# Changing a minibinder against a Vibrio caribbeanicus cystatin domain protein

The surface this binder covers is one flank of a target helix, with the loop that follows it and the start of a strand. Nonpolar side chains lie there among charged ones and exposed backbone. The target is a cystatin domain-containing protein from Vibrio caribbeanicus, and the binder is an 89-residue helical miniprotein that meets it mainly through helices 1 and 4.

Target sequence: MKTSVIISIIASATLFGCSNAATSISNQKEQSYICQNKALAGGWSASDVTPEAKQAIALVIEKMGDDAELKRIDLVRIQIVSGMNYAVQFTLKNGEQWHAIVYRNLSNEYSIVEPAKLGILCQ

Starting binder: SPEAREQLKRAIRYLKISADILEAYDDSPESRRTARRQRALARKLARDPNLETVDEVRRFVRSNEFPDALRDEAIARLDEYERVLREAQ

Structure prediction before any mutation:
């Protein structure tokens, strides 16, 4: 299932105004949560650009299409789950900054949790 | 065949991504040299997409110079290209 920060329910009417505001706050909270340093399972922490992070980034770049050419890996954050989540920010040769989330399961199989989105991951 | 051409493009694309990754974080002279070799092999594969070139690229991907974490996927793409090419002949 695609874990999208685009919560489609944003289109809900004013009867769901709280959900619209909650959706915006939730997206900011999710990005803020990813950017906080928590050493325990379920929390996100800073990471070096490990071999596994490189493979996660390679998958993201491949899925973005032939026009995506990587220039720089800006940061990697990890979250221990049953496996590992990688939140990555990178810069393309065209100057655009993108971020994505990739899951590596216990069998070292990689899948995209959040497809590449334009913009930085952490303010 | 169209299928073989598509698999070749994927293999070449992955080699270019792998080279970009080597230069995107690790700016060592060694990483730059390896990235240049990967790009040269990607160009050769694009120019001469025969089984001999595929074998040359596979040997490099299996070498210590190619990133360990990317090796399995690179091999898979080369193997798929070879499979499709052989079936088309």
């Amino acid at each position: 299932m695609k874990t999208s920060v685009i919560i489609s329910i944003i289109a809900s009417a004013t009867l769901f105004g709280c959900s619209n505001a909650a959706t915006s706050i939730s997206n900011q909270k999710e990005q803020s949560y990813i950017c906080q340093n928590k050493a325990l399972a379920g929390g996100w922490s800073a990471s070096d650009v490990t071999p596994e992070a490189k493979q996660a980034i390679a998958l993201v770049i491949e899925k973005m299409g032939d026009d995506a050419e990587l220039k720089r890996i800006d940061l990697v954050r990890i979250q221990i789950v049953s496996g590992m989540n990688y939140a990555v920010q990178f810069t393309l040769k065209n100057g655009e900054q993108w971020h994505a989330i990739v899951y590596r399961n216990l069998s070292n199989e990689y899948s995209i949790v959040e497809p590449a989105k334009l913009g930085i991951l952490c303010q | 065949s169209p299928e073989a051409r598509e698999q070749l493009k994927r293999a070449i694309r992955y080699l270019k991504i792998s080279a970009d990754i080597l230069e995107a974080y690790d700016d060592s002279p060694e990483s730059r040299r390896t990235a240049r070799r990967q790009r040269a092999l990607a160009r050769k594969l694009a120019r001469d997409p025969n089984l001999e070139t595929v074998d040359e690229v596979r040997r490099f991907v299996r070498s210590n110079e190619f990133p360990d974490a990317l090796r399995d996927e690179a091999i898979a793409r080369l193997d798929e290209y070879e499979r499709v090419l052989r079936e088309a002949q």

All structures and binding effects here come from computation, not measurement. Each candidate is built on the reference, the best design so far, and its changes are kept only if it becomes the new reference.

## R10I/Y25F/A69V/R77M

Binder Arg10 grazes target Glu62, with which binder Arg77 forms a salt bridge. Binder Tyr25 and Ala69 rest on target Val49 and Pro51, respectively. Carrying these changes, the predicted complex appears far less stable than the reference. No reliable pose emerges. Losing positive charge near Glu62 may matter, but no change is isolated.

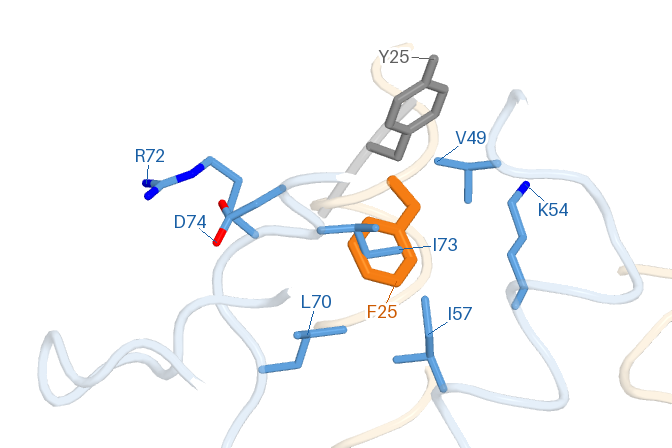
Y25F overlaid near target Val49, Lys54 and Ile73, with the old side chain gray, the new one orange and target residues blue. Throughout, dashed lines are the polar contacts of just the one model drawn; some don't hold up in repeat predictions, and the text doesn't count them.

## A24L/R39L/R77D

Binder Ala24 packs against target Leu70 and Arg72, binder Arg39 sits near the like-charged target Lys93, and binder Arg77 pairs with target Glu62. Predicted binding deteriorates sharply. The pose shifts: binder Leu24 touches target Leu70 and Lys71, while Leu39 and Asp77 find no lasting partner. Added bulk and the broken salt bridge may outweigh any relief of repulsion.

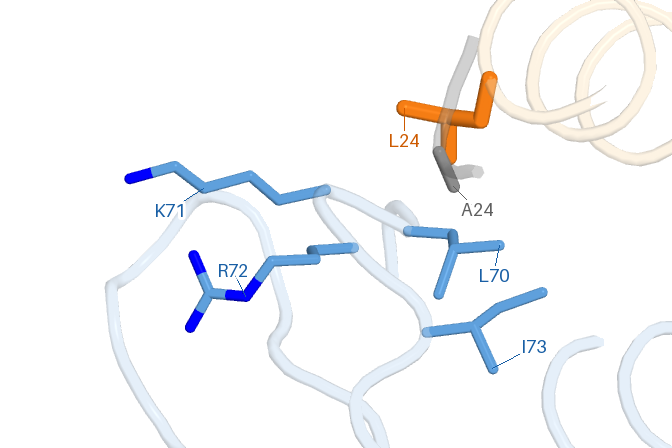
A24L beside target Leu70, Lys71 and Arg72.

## R13G

Binder Arg13 hydrogen-bonds to the backbone of target Ile61, Gly65 and Ala68 and lies against Asp66. Introduced into the reference, R13G produces a large loss in predicted binding, with no dependable pose. Arginine's guanidinium group can serve several backbone carbonyls where a helix ends. Glycine probably forfeits that anchor, and may also loosen the binder's helix.

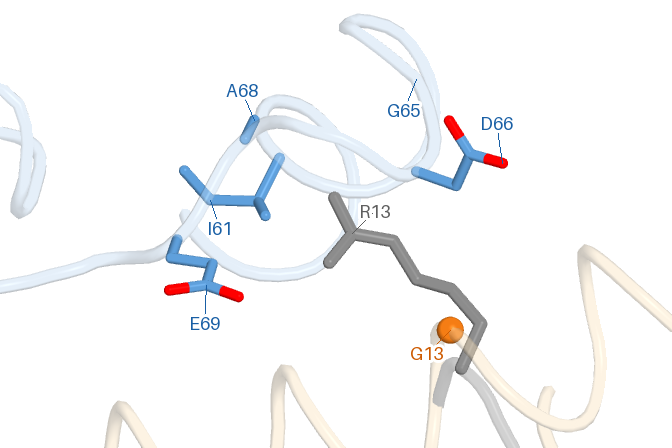
R13G near target Ile61, Gly65, Asp66 and Ala68.

## Y14M/I17W/Y25V/L70K

Binder Tyr14 touches target Ala58, and binder Ile17 covers Ala58, Ile61 and Glu62. Binder Tyr25 meets target Val49, and binder Leu70 meets target Gln55. According to the prediction, this variant binds far worse than the reference. Its placement is uncertain. Tryptophan may be too large to lie against the target helix, though the other changes could contribute.

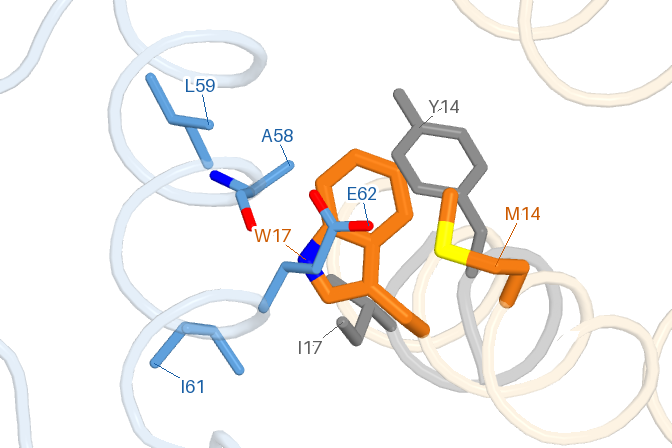
I17W and Y14M overlaid near target Ala58, Ile61 and Glu62.

## R13I/D20Y/Y25W

Binder Asp20 packs on target Leu70 and pairs with Lys93, Arg13 holds the target's backbone, and Tyr25 touches target Val49. If these changes are made, binding is likely to be much poorer. No convincing pose is found, plausibly because isoleucine cannot supply arginine's hydrogen bonds and tyrosine lacks aspartate's charge.

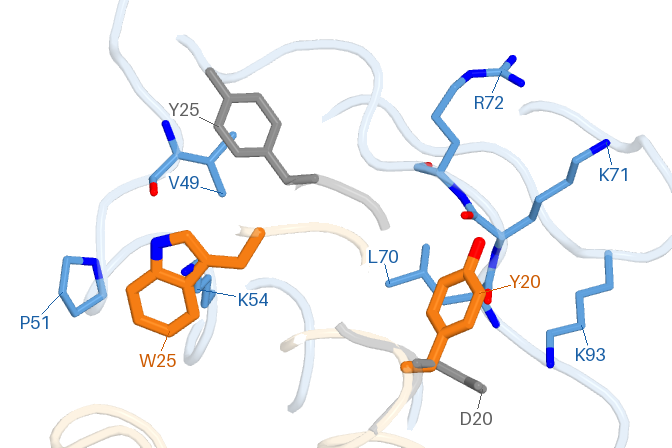
D20Y and Y25W overlaid near target Val49, Leu70 and Lys93.

## R13G/I17D/I21V/A69I

Binder Ile21 packs against target Lys54, Ala58 and Leu70, beside Ile17 on the target helix. Binder Arg13 bonds to target backbone, and Ala69 touches target Pro51. With these changes, the modelled complex looks far less stable and has no trustworthy pose. R13G is already costly alone, so this says little about the others.

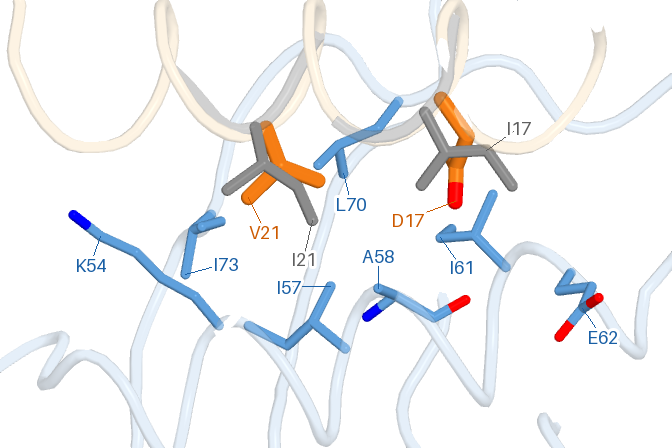
I21V and I17D overlaid near target Ala58, Ile61 and Leu70.

## D20I

This change replaces only binder Asp20, the partner of target Leu70 and Lys93. Predicted binding falls steeply against the reference, and the pose becomes uncertain. Isoleucine could in principle pack on leucine, so the result suggests that the acidic group matters here.

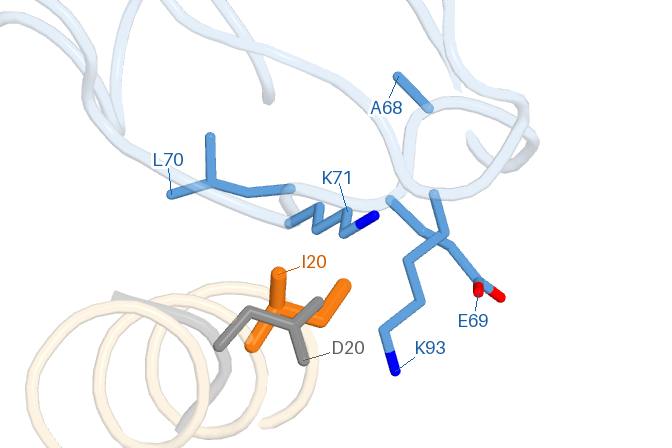
D20I near target Leu70 and Lys93.

## R13M

Methionine is long and flexible like binder Arg13, which reaches the backbone of target Ile61, Gly65 and Ala68. In the reference, R13M produces a large predicted loss. Binder Met13 packs against target Glu62 and Asp66 but makes no hydrogen bonds. Reach alone apparently cannot replace the charged tip.

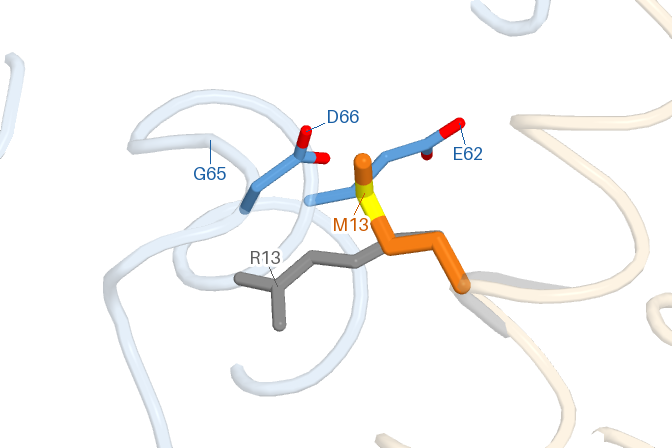
R13M overlaid beside target Glu62, Gly65 and Asp66.

## I17F/Y25L/R39E/A69Y

Binder Ile17 covers target Ala58, Ile61 and Glu62. Binder Tyr25, Arg39 and Ala69 lie by target Val49, Lys93 and Pro51, respectively. The variant is predicted to bind far worse than the reference. Without a reliable pose, we can only suspect that the new aromatic rings crowd the interface, masking any benefit of an acid near Lys93.

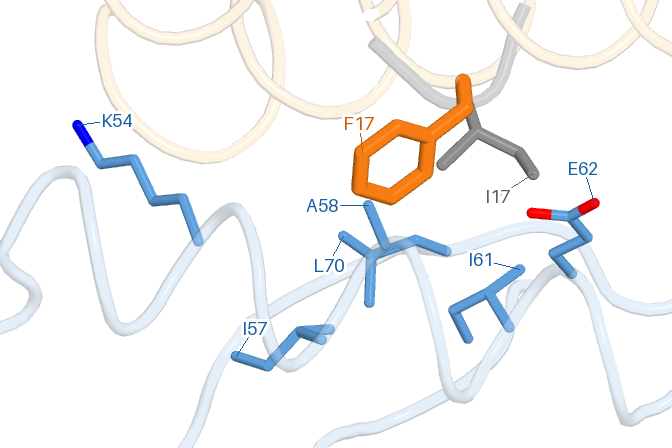
I17F near target Ala58, Ile61 and Glu62.

## I21A/Y25H/L70H

Binder Ile21 contacts target Lys54, Ala58 and Leu70, binder Tyr25 contacts target Val49, and binder Leu70 contacts target Gln55. With these substitutions, binding is expected to be much weaker. No clear pose remains. Each change reduces nonpolar surface, which may leave too little packing.

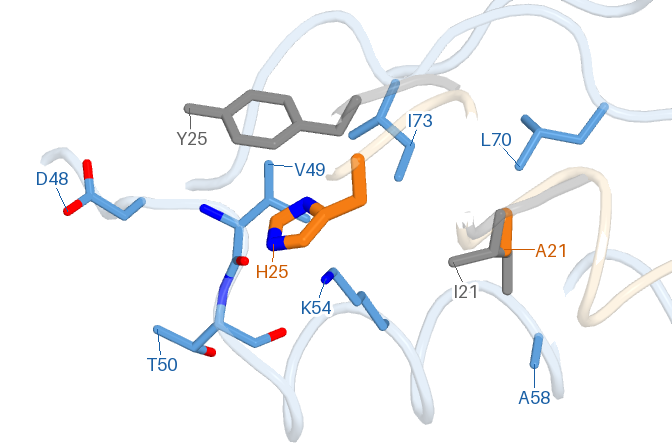
Y25H and I21A overlaid near target Val49, Lys54 and Ala58.

## P29G

Binder Pro29, in helix 2, has no lasting contact with the target. Carrying P29G, the predicted complex appears more stable, and this candidate becomes the reference. Binder Gly29 makes no steady contact either, so the contacts do not explain the gain.

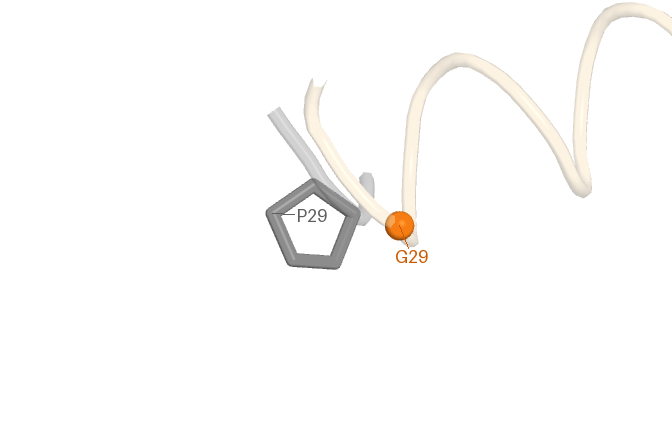
P29G, with no target residue close enough to draw.

## D72E

Binder Asp72, in helix 4, has no steady target partner. With D72E, predicted binding deteriorates relative to the reference. Binder Glu72 also finds no partner, but neighboring Glu73 now approaches target Glu62. Repulsion between those acids may account for the loss.

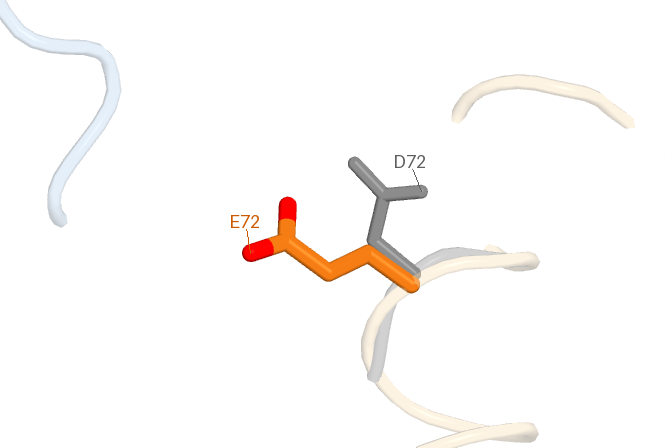
D72E, with no target residue within drawing range.

## K9R/A69V/I75L/A88S

Binder Lys9 brushes target Asp66, and Ala69 touches target Pro51. Binder Ile75 and Ala88 make no steady contact. Together, these changes produce a gain in predicted binding, and all enter the reference.

Binder Arg9 forms a salt bridge with target Asp66. Binder Val69 packs against target Gln55, Leu59 and Tyr110, with a backbone hydrogen bond to Gln55, while Leu75 and Ser88 stay out of contact. Elsewhere, binder Tyr14 hydrogen-bonds to target Glu62 as Arg77 loses its bridge there, and binder Ala24 gains a backbone bond with target Ile73. The new charge pair and fuller packing are plausible causes, though neither is isolated. A69V also appears in the first candidate, so its company evidently matters.

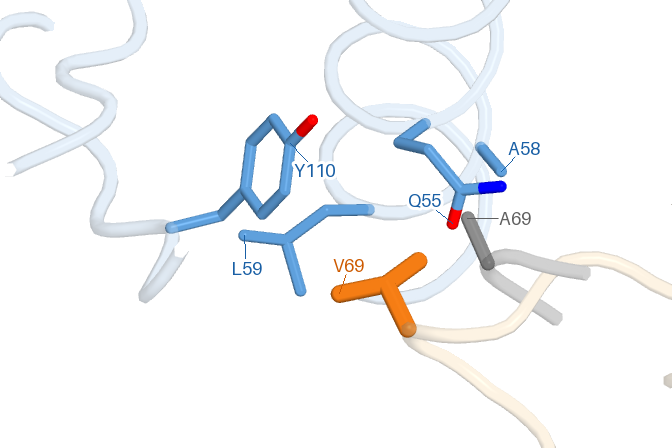
A69V overlaid beside target Gln55, Leu59 and Tyr110.

## D20E/I21D/A24S

Binder Asp20 meets target Leu70 and Lys93, Ile21 packs on target Lys54 and Ala58, and Ala24 lies along target Leu70, Arg72 and Ile73. According to the prediction, this variant binds far worse than the reference. It has no dependable pose. D20E preserves the charge, so burying an acid at binder position 21 is the likelier, though unproven, cause.

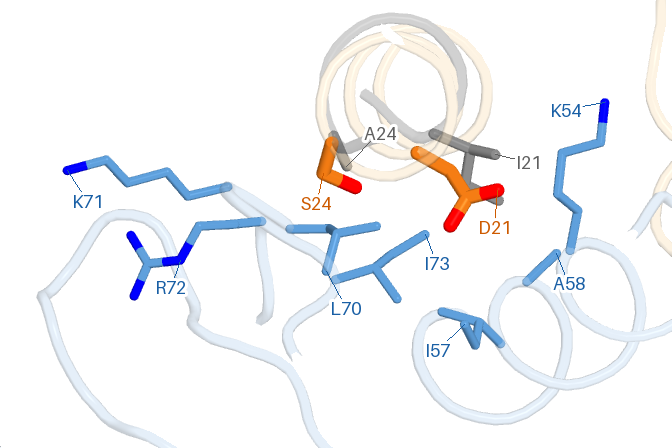
A24S and I21D overlaid near target Lys54, Ala58, Leu70 and Ile73.

## R13N/I17L/I21V

Binder Arg13 bonds to the target's backbone, while Ile17 and Ile21 pack around target Ala58. If these changes are made, binding is likely to be much poorer. The binder adopts a different pose, with Asn13 at target Leu106, Leu17 on target Gly83 and Met84, and Val21 on target Ile80 and Met84. Asparagine may be too short to anchor the original arrangement.

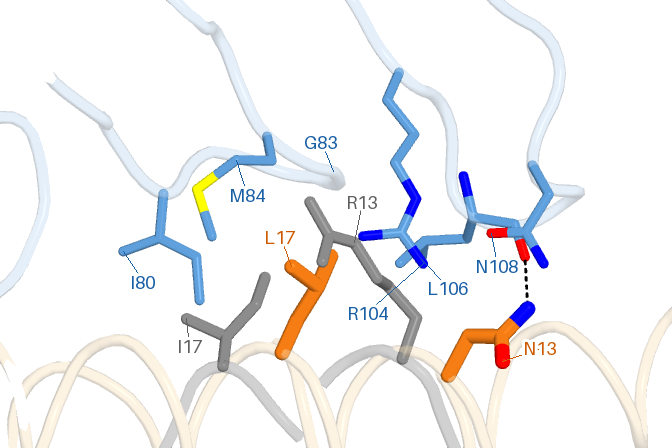
R13N and I17L overlaid near target Gly83, Met84 and Leu106.

## R9K/A24Y/P67Q

Binder Arg9 pairs with target Asp66, Ala24 lies along target Leu70, Arg72 and Ile73, and Pro67 skims target Gln55 and Ala58. Carrying these changes, the modelled complex appears far less stable. Binder Lys9 loses the salt bridge, and Gln67 makes only glancing contact. Binder Tyr24 still reaches target Arg72 and Ile73, but neither it nor Asp20 packs on target Leu70. The bulky ring may push the surfaces apart.

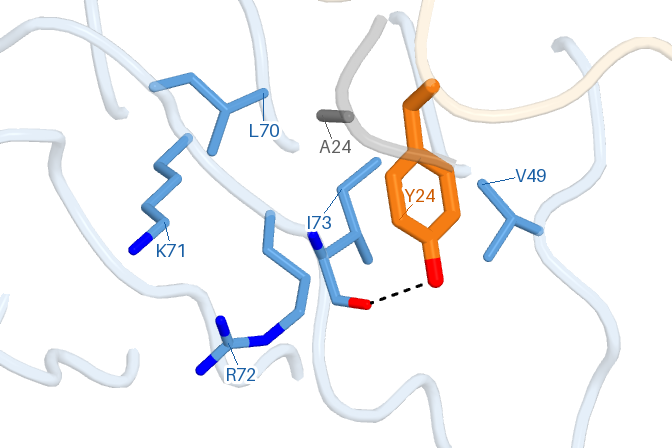
A24Y beside target Leu70, Arg72 and Ile73.

## R13K/A24G/D68A/V69A

Binder Arg13 and Ala24 bond to target backbone, with Ala24 also packing there. Binder Asp68 and Val69 make backbone hydrogen bonds to target Gln55, and Val69 reaches Leu59 and Tyr110. Predicted binding declines versus the reference.

Binder Lys13 pairs with target Asp66 but loses the backbone bonds. Binder Gly24 keeps only its bond to target Ile73, Ala68 scarcely meets target Gln55, and Ala69 holds Gln55 alone. Keeping a positive charge may explain why this loss is milder than the others involving position 13.

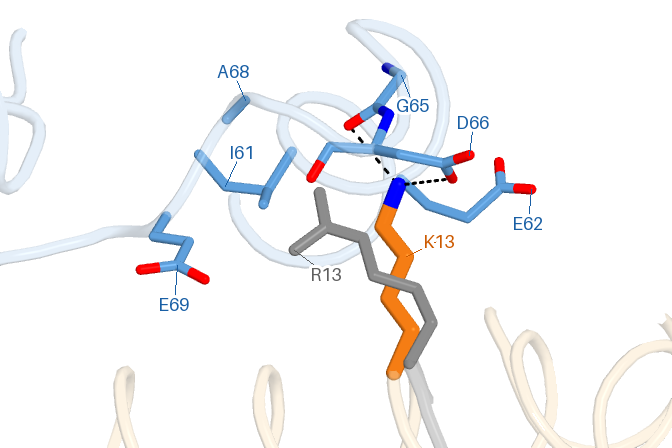
R13K near target Ile61, Gly65, Asp66 and Ala68.

## R13D/I17L/E23P/P67N

Binder Arg13 and Ile17 both engage target Ile61 and its surroundings. Binder Glu23 grazes target Lys71, and Pro67 grazes target Gln55 and Ala58. Introduced into the reference, these changes produce a large predicted loss, with no reliable pose. An acid facing target Asp66 is probably repelled, and proline may distort binder helix 1.

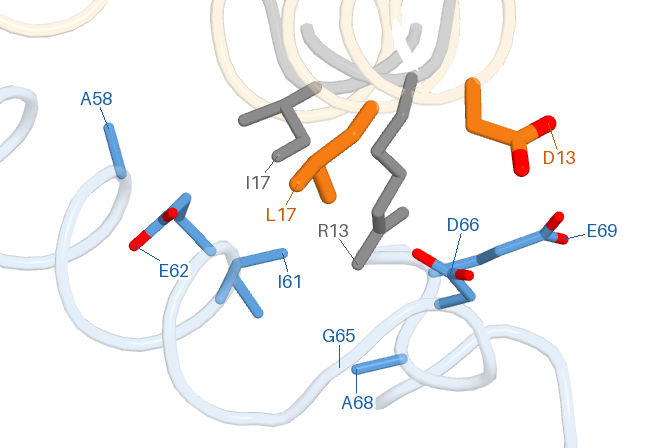
R13D and I17L overlaid near target Ile61, Glu62 and Asp66.

## A24T/Y25D/L70F

Binder Ala24 lies along target Leu70, Arg72 and Ile73. Binder Tyr25 packs on target Val49, Lys54 and Ile73 and hydrogen-bonds to Lys54, while binder Leu70 now touches target Ala58 and Glu62. This variant is predicted to bind better and becomes the reference.

Binder Asp25 forms a salt bridge with target Lys54, Phe70 packs on target Lys54 and Gln55, and Thr24 retains contact with target Leu70. Binder Tyr14 moves its hydrogen bond to target Gln55, Val69 meets target Pro51, and Arg13 loses its bond to target Ile61. Engaging Lys54 through both charge and packing may explain the gain, but the changes share the credit.

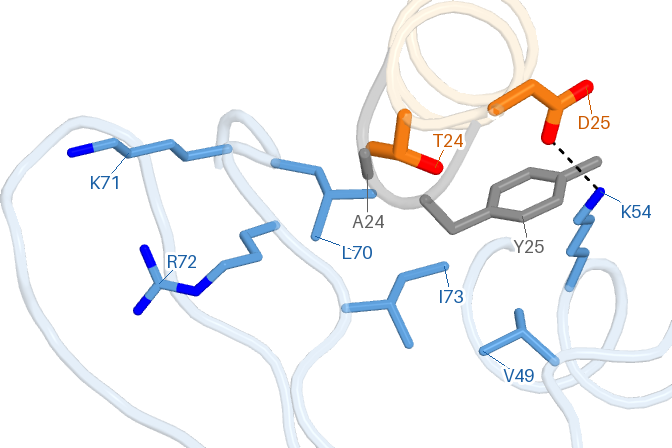
A24T and Y25D beside target Lys54, Leu70 and Ile73.

## What this target wants from a binder

The best design carries K9R/A24T/Y25D/P29G/A69V/L70F/I75L/A88S. It has a confidently modelled interface and is predicted to bind far better than the start.

Final binder: SPEAREQLRRAIRYLKISADILETDDDSGESRRTARRQRALARKLARDPNLETVDEVRRFVRSNEFPDVFRDEALARLDEYERVLRESQ

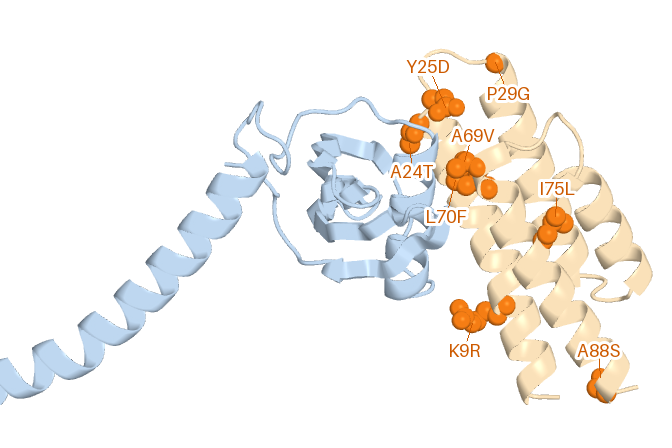
The final complex, with the target pale blue, the binder pale orange and side chains that differ from the start as orange spheres.

The predictions most clearly favor arginine at binder position 13, bonding to the backbone of target Gly65 and Ala68 and pairing with Asp66 alongside binder Arg9. They also favor isoleucines at binder positions 17 and 21, covering the patch around target Ala58, Ile61 and Leu70, although these are only ever changed in combination.

Around that center, the favored binder has a compact Thr24 on target Leu70, Asp25 opposite target Lys54, and Arg77 opposite target Glu62. Binder Val69 and Phe70 provide nonpolar packing on target Pro51, Lys54 and Gln55, and Tyr14 hydrogen-bonds to Gln55. Binder Asp20 seems worth keeping, given the D20I result, although its salt bridge is not among the final contacts.

The predictions argue against replacing Arg13 and, more tentatively, against acids in the nonpolar patch or near target Glu62 and large side chains at binder positions 17 and 24.